Substitutions in an antibody Fv directed at a STAS domain protein

The target is a STAS domain-containing protein from the PVC group of bacteria, and the sequence used may represent a single domain of it.

Target sequence: MYLFEIDKPNNSMHIMLADHFTEEEALELLEKCKARIEEVNPEYKILCDLTALETFEHPAKMIYRNIMDLFNATGAKKIIRLFSDPRQTFGMNIMSTFHYTDDVEIVSTDSLLHALKHLK

Starting Fv, heavy (HC) and light (LC) variable domains: VH: EVKLVESGGDLVKPGGSLKLSCAASGFKFSHRWMSWVRQTPDKRLEWVATIDNESRYIYYPDSVKGRFTISRDNAKNTLYLQMSSLKSEDTAMYYCARGLNPDDGYFYYWGQGTTVTVSS VL: DIELTQSPSSLTVTAGEKVTMSCKSSQSLLDRTIGENYLTWYQQKPGQPPKLLIYWASNRASGVPDRFTGSGSGRDFTLTISSVQAEDLAVYYCQNFKNGDLTFGAGTKLELK

This is the structural model for those sequences.
Amino acid sequence: MYLFEIDKPNNSMHIMLADHFTEEEALELLEKCKARIEEVNPEYKILCDLTALETFEHPAKMIYRNIMDLFNATGAKKIIRLFSDPRQTFGMNIMSTFHYTDDVEIVSTDSLLHALKHLK
Amino acid sequence: EVKLVESGGDLVKPGGSLKLSCAASGFKFSHRWMSWVRQTPDKRLEWVATIDNESRYIYYPDSVKGRFTISRDNAKNTLYLQMSSLKSEDTAMYYCARGLNPDDGYFYYWGQGTTVTVSS
Amino acid sequence: DIELTQSPSSLTVTAGEKVTMSCKSSQSLLDRTIGENYLTWYQQKPGQPPKLLIYWASNRASGVPDRFTGSGSGRDFTLTISSVQAEDLAVYYCQNFKNGDLTFGAGTKLELK
């Protein structure tokens, strides 16, 4: 399951992955990101809520990589990843083969308050 | 090109203290988690400490917890390791290291190392 | 702590031979959410820092020749060199990074006859 929203006042995209994230859902999410990328301005931020994610289907990984490539190419400034356990933020990279450019700041946190402070 | 240069290694007596530094260049230091890894004379590798971008998440193995303090100065692009209550088993080459992604638990970039010898 | 046992401790082979070395974990390194294993392989030549070879059990780092293959899952992992070259003389280490518990194996030393 996923949710996708644009928060124009904060110039941000909000993505939640929950329960079982499938190949079909990754394709849908990719198309939504492409279709709505113009609703954000350069140096936009992405909040990725992973607190309820149980499984990430293997075929979905390559499609999700294309979503991350889109974020790199379109000037994302910051990616905030929200986890349920702080130990899951260390060494845990869902996109094991994907590398953001050095200009993109990545924040991994178990604190919703900390995540929201990075969105402002 | 990413460059990590360690310094401050020395010969110290048991119970002594020493502060190591790692000068970083060629990347946005404030966007990266940084680690210390040591190699003992018998060639065993041991993880020593990890610190996140904001010094919010700091991790140590039990063997050094309470004796070693990792810190960073993002304005100076410098990582530190304050060592105290040094023991002979702390004798090692100390490497400054970082991963491919900001919060990786494995190390792609390594410095040349600095040698700490704890001996009477 | 997760313990890694590497075997054999040393190997002596002829250039061009296939080499296989093992890393066994005291606990499963499989992440159930993403289906990936928290295992890394390094190569270390004398006088140099370790060099990343394989991350997440099977992904070659940039610039690593395709003769190096990482495989395995759960508790049992293998590094294979399909045709050993002279420049492959090194010590090879596996590393666990599950749940922020970073531990290394003792290494496998590769030598040529």
């Amino acid at each position: 399951m996923y949710l996708f929203e644009i928060d124009k006042p904060n110039n941000s995209m909000h993505i939640m992955l929950a329960d079982h994230f499938t190949e079909e859902e990754a394709l849908e999410l990719l198309e939504k990101c492409k279709a709505r990328i113009e609703e954000v301005n350069p140096e936009y931020k992405i909040l990725c809520d992973l607190t309820a994610l149980e499984t990430f289907e293997h075929p979905a990984k390559m499609i999700y990589r294309n979503i991350m490539d889109l974020f790199n190419a379109t000037g994302a400034k910051k990616i905030i990843r929200l986890f349920s356990d702080p130990r899951q933020t260390f060494g845990m990279n869902i996109m094991s083969t994907f590398h953001y450019t050095d200009d993109v700041e990545i924040v991994s946190t178990d604190s919703l308050l900390h995540a929201l402070k990075h969105l402002k | 090109e990413v460059k990590l240069v360690e310094s401050g290694g020395d010969l110290v007596k048991p119970g002594g203290s020493l502060k190591l530094s790692c000068a970083a260049s060629g990347f946005k230091f404030s966007h990266r988690w940084m680690s210390w890894v040591r190699q003992t004379p018998d060639k065993r590798l041991e993880w020593v400490a990890t610190i996140d971008n904001e010094s919010r998440y700091i991790y140590y193995p039990d063997s050094v917890k309470g004796r070693f303090t990792i810190s960073r100065d993002n304005a100076k692009n410098t990582l530190y390791l304050q060592m105290s209550s040094l023991k002979s088993e702390d004798t090692a080459m100390y490497y400054c290291a970082r991963g491919l992604n900001p919060d990786d638990g494995y190390f792609y970039y390594w410095g040349q190392g600095t040698t700490v010898t704890v001996s009477s | 702590d997760i313990e890694l046992t590497q075997s054999p401790s040393s190997l002596t082979v002829t250039a061009g031979e296939k080499v296989t070395m093992s890393c066994k974990s005291s606990q499963s390194l499989l992440d159930r959410t993403i289906g990936e294993n928290y295992l890394t392989w390094y190569q270390q030549k004398p006088g140099q820092p370790p060099k990343l070879l394989i991350y997440w059990a099977s992904n070659r780092a940039s610039g690593v020749p395709d003769r190096f293959t990482g495989s395995g899952s759960g508790r049992d992992f293998t590094l294979t060199i399909s045709s050993v070259q002279a420049e492959d003389l090194a010590v090879y280490y596996c590393q666990n990074f599950k749940n922020g518990d970073l531990t290394f194996g003792a290494g496998t030393k590769l030598e040529l006859k």

The site spans a largely hydrophobic helical stretch around Phe90, the acidic loop residues Asp102 and Asp103, and a strand leading toward His114 and His118. Leu53 to Phe56 and Lys61 form another flank. Antibody residues carry an HC or LC label and are numbered sequentially along each chain; unlabelled residues belong to the target. Every structure and binding outcome described here is predicted by computation, and none has been measured. Each variant is compared with the parent sequence, the best design up to that point.

1. HC R32Y replaces a CDR-H1 arginine that forms a salt bridge with Asp102. The variant outperforms the starting design in silico and becomes the parent sequence. The tyrosine hydrogen-bonds to Asp102 and lies against it, while HC Trp33 gains contact with Thr89. A ring offering both packing and a hydrogen bond may suit this loop better than a flexible positive charge.

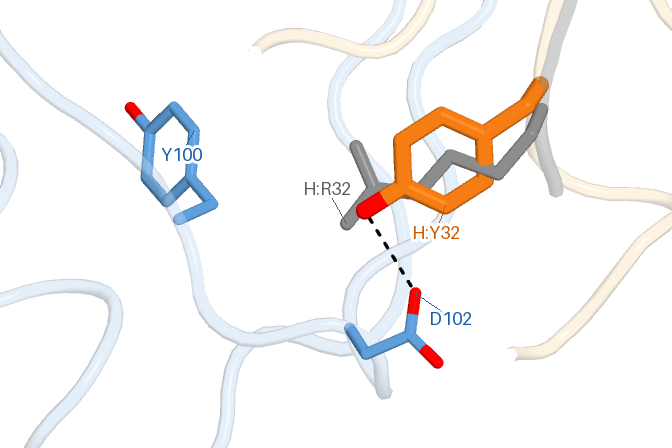
HC R32Y beside Tyr100 and Asp102, with the old side chain in gray, the new one in orange and target residues in blue. These views use one predicted model apiece and draw its polar contacts as dashes; the text follows the consensus of the predictions, so the two can differ.

2. HC R56K alters a CDR-H2 arginine that pairs with Asp110, hydrogen-bonds to Thr109 and His114, and rests against that histidine. Predicted binding is essentially unchanged, and the parent sequence stands. Lysine keeps only the packing against His114, which suggests that the arginine's polar contacts bring little net benefit.

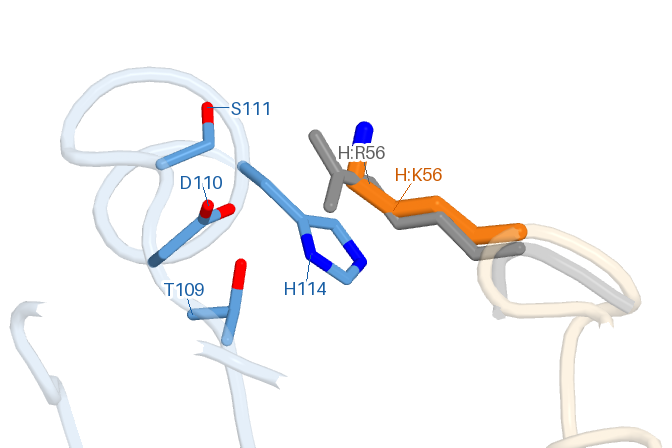
HC R56K with Thr109, Asp110 and His114.

3. HC Y32I + LC G100H changes the tyrosine bonded to Asp102 and a CDR-L3 glycine that just grazes Arg87 and Phe90. The pair ranks about level with the parent sequence and is not kept. Isoleucine finds no stable contact, whereas histidine settles against Arg87 and Phe90, and HC Trp33 and HC Thr50 lose touch with Phe90. A gain at one position may offset a loss at the other.

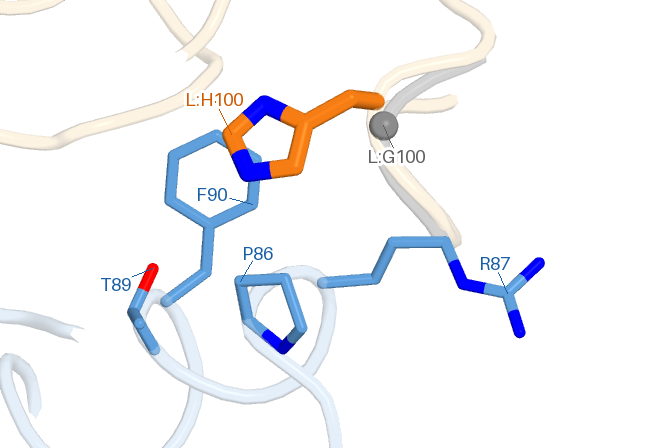
LC G100H with Pro86, Arg87, Thr89 and Phe90.

4. HC W33S puts serine in place of a CDR-H1 tryptophan lying against Thr89 and Phe90. Predicted binding is greatly reduced, so tryptophan stays. Serine makes no lasting contact, the Fv shifts on the target, and HC Tyr32 loses its packing against Asp102. Since variant 3 loses the tryptophan's contacts without a net penalty, the indole's bulk may matter chiefly for shaping the binding surface.

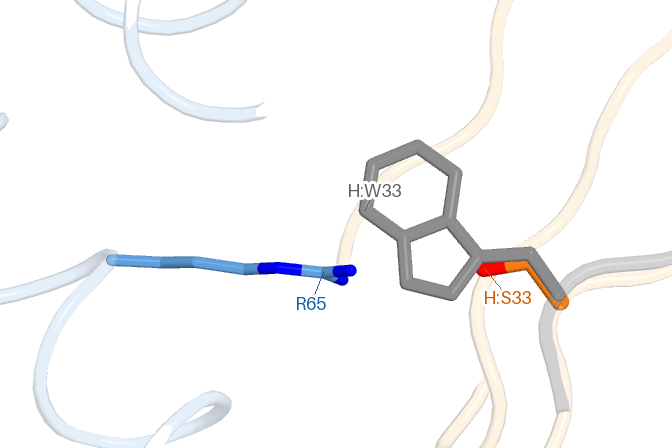
HC W33S with Arg65, the old binder superimposed on the new pose.

5. HC K28T + HC N53Q involves two loops. The CDR-H1 lysine lies along Asp102 and Asp103, with a backbone hydrogen bond to the first and a salt bridge to the second; the CDR-H2 asparagine scarcely reaches Glu105 and Ile106. This variant is predicted to bind more tightly and becomes the parent sequence. Threonine gives up the salt bridge but keeps the backbone bond and adds a side-chain bond to Asp102. Glutamine, one methylene longer than asparagine, hydrogen-bonds to the Ile106 backbone, and HC Asp103 gains a bond to Asn93. Better-placed hydrogen bonds are a plausible cause, although neither substitution can be credited alone.

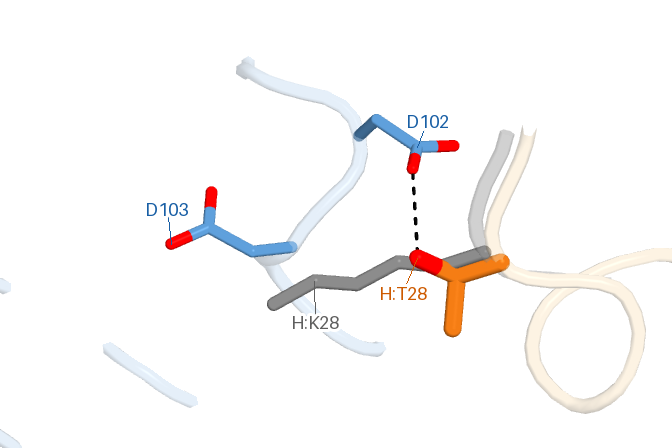
HC K28T with Asp102 and Asp103.

6. HC H31R + LC I34V replaces a CDR-H1 histidine that bonds to the Asp102 backbone and touches Asp103 and Glu105, and a CDR-L1 isoleucine that touches Phe56 and Gly91 while its backbone bonds to Lys61. The variant ranks lower and is set aside. Arginine bonds to the backbones of both aspartates, valine loses Gly91, and CDR-H3 loses hydrogen bonds to Asn93. The cost may lie in these small rearrangements, but this comparison cannot assign it to either substitution.

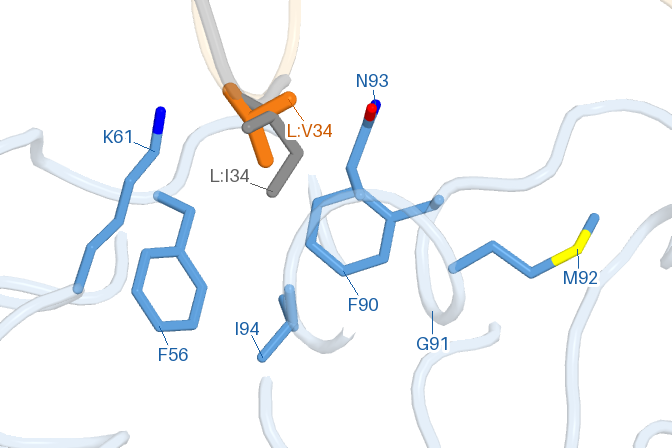
LC I34V with Phe56, Lys61 and the stretch from Phe90 to Ile94.

7. HC D103H exchanges a CDR-H3 aspartate that forms a salt bridge with Arg81 and hydrogen-bonds to Thr89, Asn93 and Ser108. The ranking hardly moves, and aspartate is retained. Histidine keeps bonds to Thr89 and, through its backbone, Asn93, and it leans on Thr89 and Phe90. The added packing may compensate for the lost charge pair.

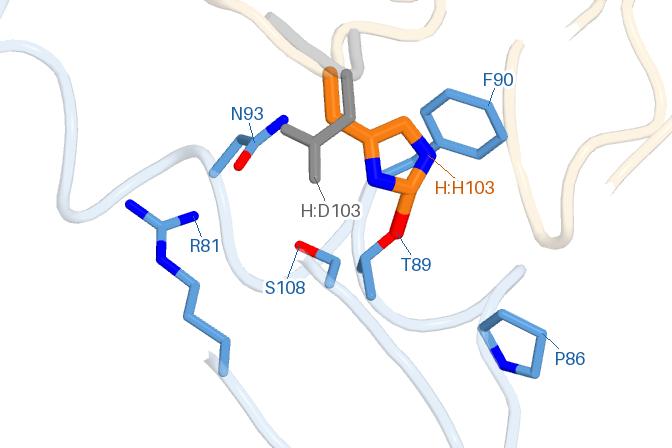
HC D103H with Arg81, Thr89, Phe90, Asn93 and Ser108.

8. HC Y59F + LC T33Y changes a CDR-H2 tyrosine resting on Arg87 and a CDR-L1 threonine that fits against Leu53, Glu54 and Thr55, bonding to the backbones of Glu54 and Phe56. The variant underperforms by a wide margin in silico and is discarded. HC Phe59 touches Arg87 and Phe90. LC Tyr33 reaches Met92 and keeps the Phe56 bond, but loses Thr55 and the Glu54 bond, while LC Ile34 loses its bond to Lys61. The large ring may unseat a closely fitted loop, though removal of the HC Tyr59 hydroxyl could also contribute.

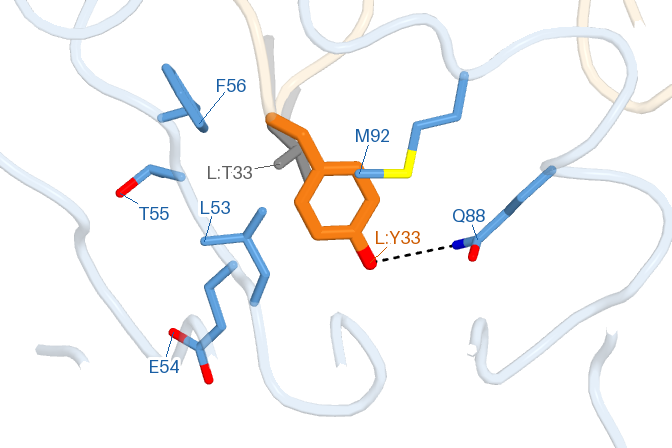
LC T33Y with Leu53, Glu54, Thr55, Phe56 and Met92.

9. HC D104Y removes a CDR-H3 carboxylate that hydrogen-bonds to Asn93. Predicted binding stays about the same, and the substitution is not adopted. Tyrosine lies against Phe90 instead, apparently an even trade of a polar contact for a nonpolar one.

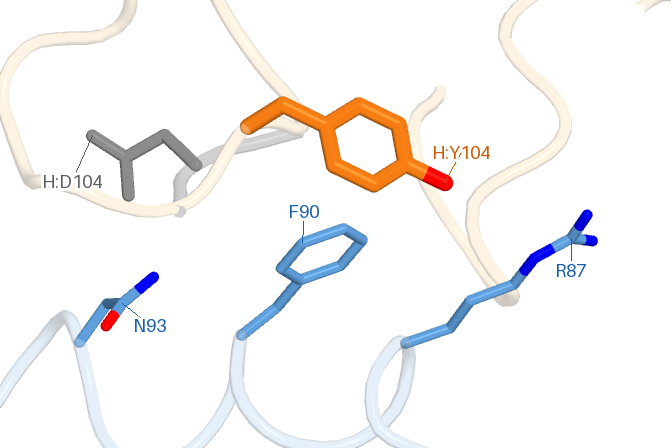
HC D104Y with Arg87, Phe90 and Asn93.

10. HC N101P + LC I34F replaces a CDR-H3 asparagine that touches Asn93 and bonds to Thr97, along with the isoleucine beside Phe56 and Gly91. The variant performs much like the parent sequence in silico and is not carried forward. Phenylalanine extends the packing to Leu53, Met92 and Met95, but proline loses Thr97 and HC Asp103 loses its salt bridge with Arg81. Greater hydrophobic burial may be cancelled by the polar losses.

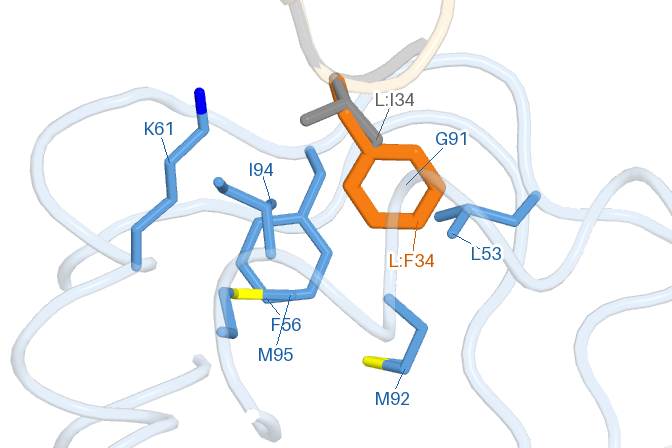
LC I34F with Leu53, Phe56, Gly91, Met92 and Met95.

11. HC G105F adds an aromatic side chain at a CDR-H3 glycine that only brushes Phe90. The variant ranks alongside the parent sequence, which is kept. The ring meets Thr89, and LC Asn99 gains a hydrogen bond to Gln88. There seems to be room for bulk here, but little reward for it.

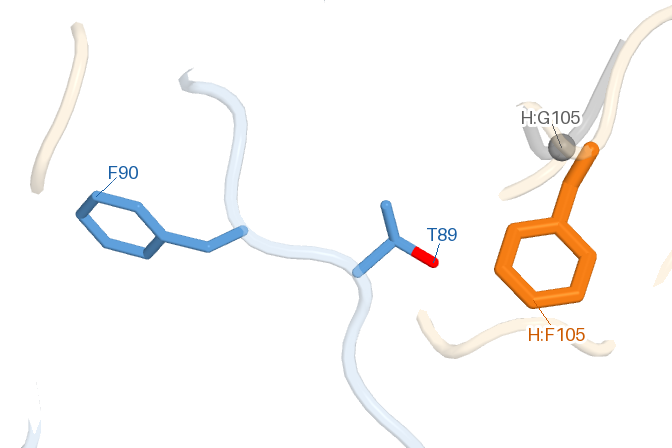
HC G105F with Thr89 and Phe90.

12. HC G105I gives the same position, at the edge of Phe90, a branched aliphatic side chain. Predicted binding is about unchanged, and glycine remains. Isoleucine and HC Trp33 both contact Phe90, while LC Phe97 loses it. Packing around this ring appears to be redistributed without net gain.

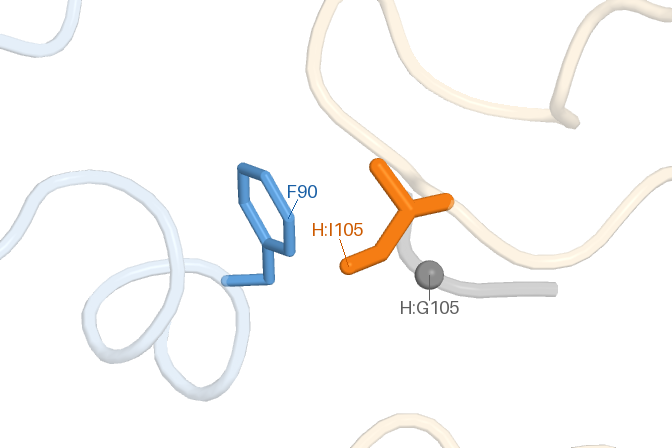
HC G105I with Phe90.

13. HC Y57N + HC N101Y changes a CDR-H2 tyrosine that covers Pro86, Thr109 and Asp110, hydrogen-bonding to the latter two, and the asparagine beside Asn93 and Thr97. The variant is predicted to bind more weakly and is dropped. HC Asn57 hardly reaches Pro86, and HC Arg56 trades its His114 bond for Thr109 and Asp110. HC Tyr101 lies against Thr97 and His99 without the former hydrogen bond. Loss of the extensive HC Tyr57 contacts is a likely cause, but its effect is not isolated.

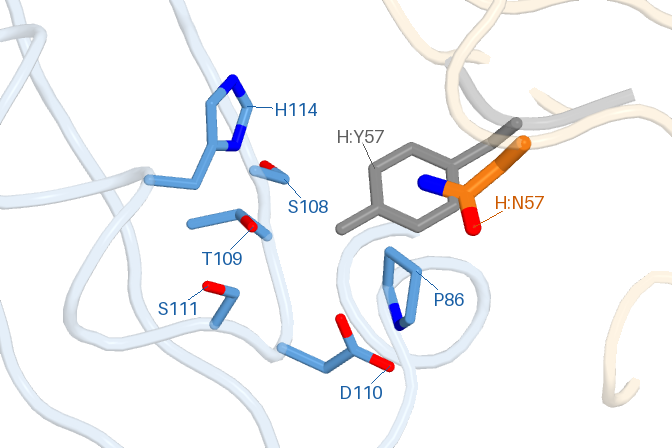
HC Y57N with Pro86, Thr109, Asp110 and His114.

14. HC E54D + LC G100A shortens a CDR-H2 glutamate bonded to His114 and His118 and adds a methyl group to the glycine near Arg87 and Phe90. Predicted binding is reduced, leaving the parent sequence in place. Aspartate keeps both histidine bonds and alanine touches Phe90, but HC Tyr57 loses Pro86 and HC Tyr59 loses Arg87. The shorter acid may tug on CDR-H2, or alanine may restrict CDR-L3; the contacts do not settle which.

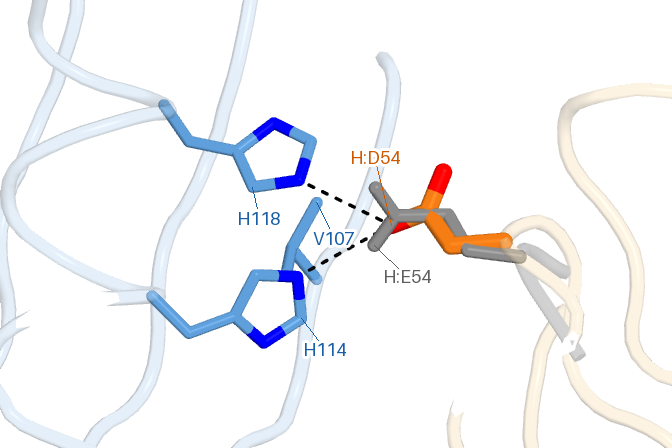
HC E54D with Val107, His114 and His118.

15. HC D104M places a flexible nonpolar side chain where aspartate bonds to Asn93. No clear change in rank follows, and aspartate stays. Methionine contacts Phe90, and neighbouring HC Asp103 loses its own bonds to Asn93. As with tyrosine here, packing seems to make up for hydrogen bonding without surpassing it.

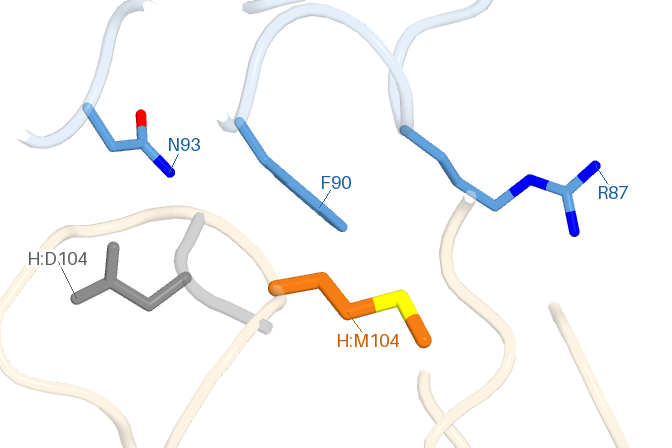
HC D104M with Arg87, Phe90 and Asn93.

16. LC I34V, on its own, trims the isoleucine that touches Phe56 and Gly91. The variant roughly matches the parent sequence in silico and is not kept. Valine retains only the backbone bond to Lys61, so the side-chain packing appears dispensable. The decline in variant 6 therefore probably stems from HC H31R or from the combination.

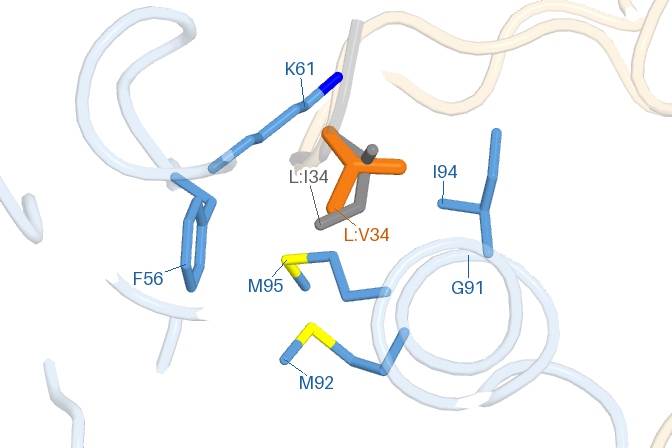
LC I34V with Phe56, Lys61, Gly91 and Met95.

The best design overall is variant 5, which carries HC K28T + HC R32Y + HC N53Q. It ranks far higher than the starting Fv, and its interface is predicted with confidence.

Final sequence: VH: EVKLVESGGDLVKPGGSLKLSCAASGFTFSHYWMSWVRQTPDKRLEWVATIDQESRYIYYPDSVKGRFTISRDNAKNTLYLQMSSLKSEDTAMYYCARGLNPDDGYFYYWGQGTTVTVSS VL: DIELTQSPSSLTVTAGEKVTMSCKSSQSLLDRTIGENYLTWYQQKPGQPPKLLIYWASNRASGVPDRFTGSGSGRDFTLTISSVQAEDLAVYYCQNFKNGDLTFGAGTKLELK

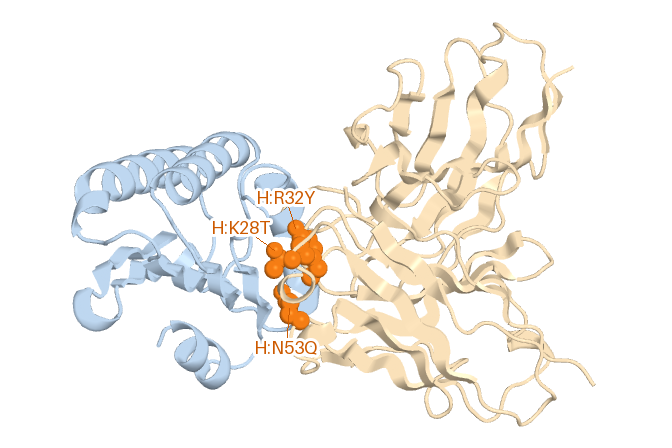
The final complex, with the target in pale blue, the Fv in pale orange and the side chains that differ from the start as orange spheres.

At the acidic loop, the predictions favor neutral hydrogen-bonding side chains over positive charges: tyrosine at HC 32 and, on evidence from paired substitutions, threonine at HC 28 and histidine at HC 31. They also favor keeping the bulk of HC Trp33, even though it has no steady target contact in the final model. In CDR-H2, the preferred design offers HC Gln53 to the Ile106 backbone, HC Glu54 to His114 and His118, and HC Tyr57 to Pro86, Thr109 and Asp110. On the other flank, the small, polar LC Thr33 bonds to the target backbone and LC Glu36 pairs with Lys61, while the aromatic LC Tyr38, LC Trp56 and LC Phe97 gather around Phe90.

HC 56, HC 103 to 105 and LC 34 tolerate the replacements tried, but extra hydrophobic contact near Phe90 brings no predicted gain. The change most clearly to avoid is shrinking HC Trp33 to serine. With less certainty, because each comes with a second substitution, the predictions also disfavor a large ring at LC 33, a short side chain at HC 57 and arginine at HC 31, as well as the pairing of HC E54D with LC G100A.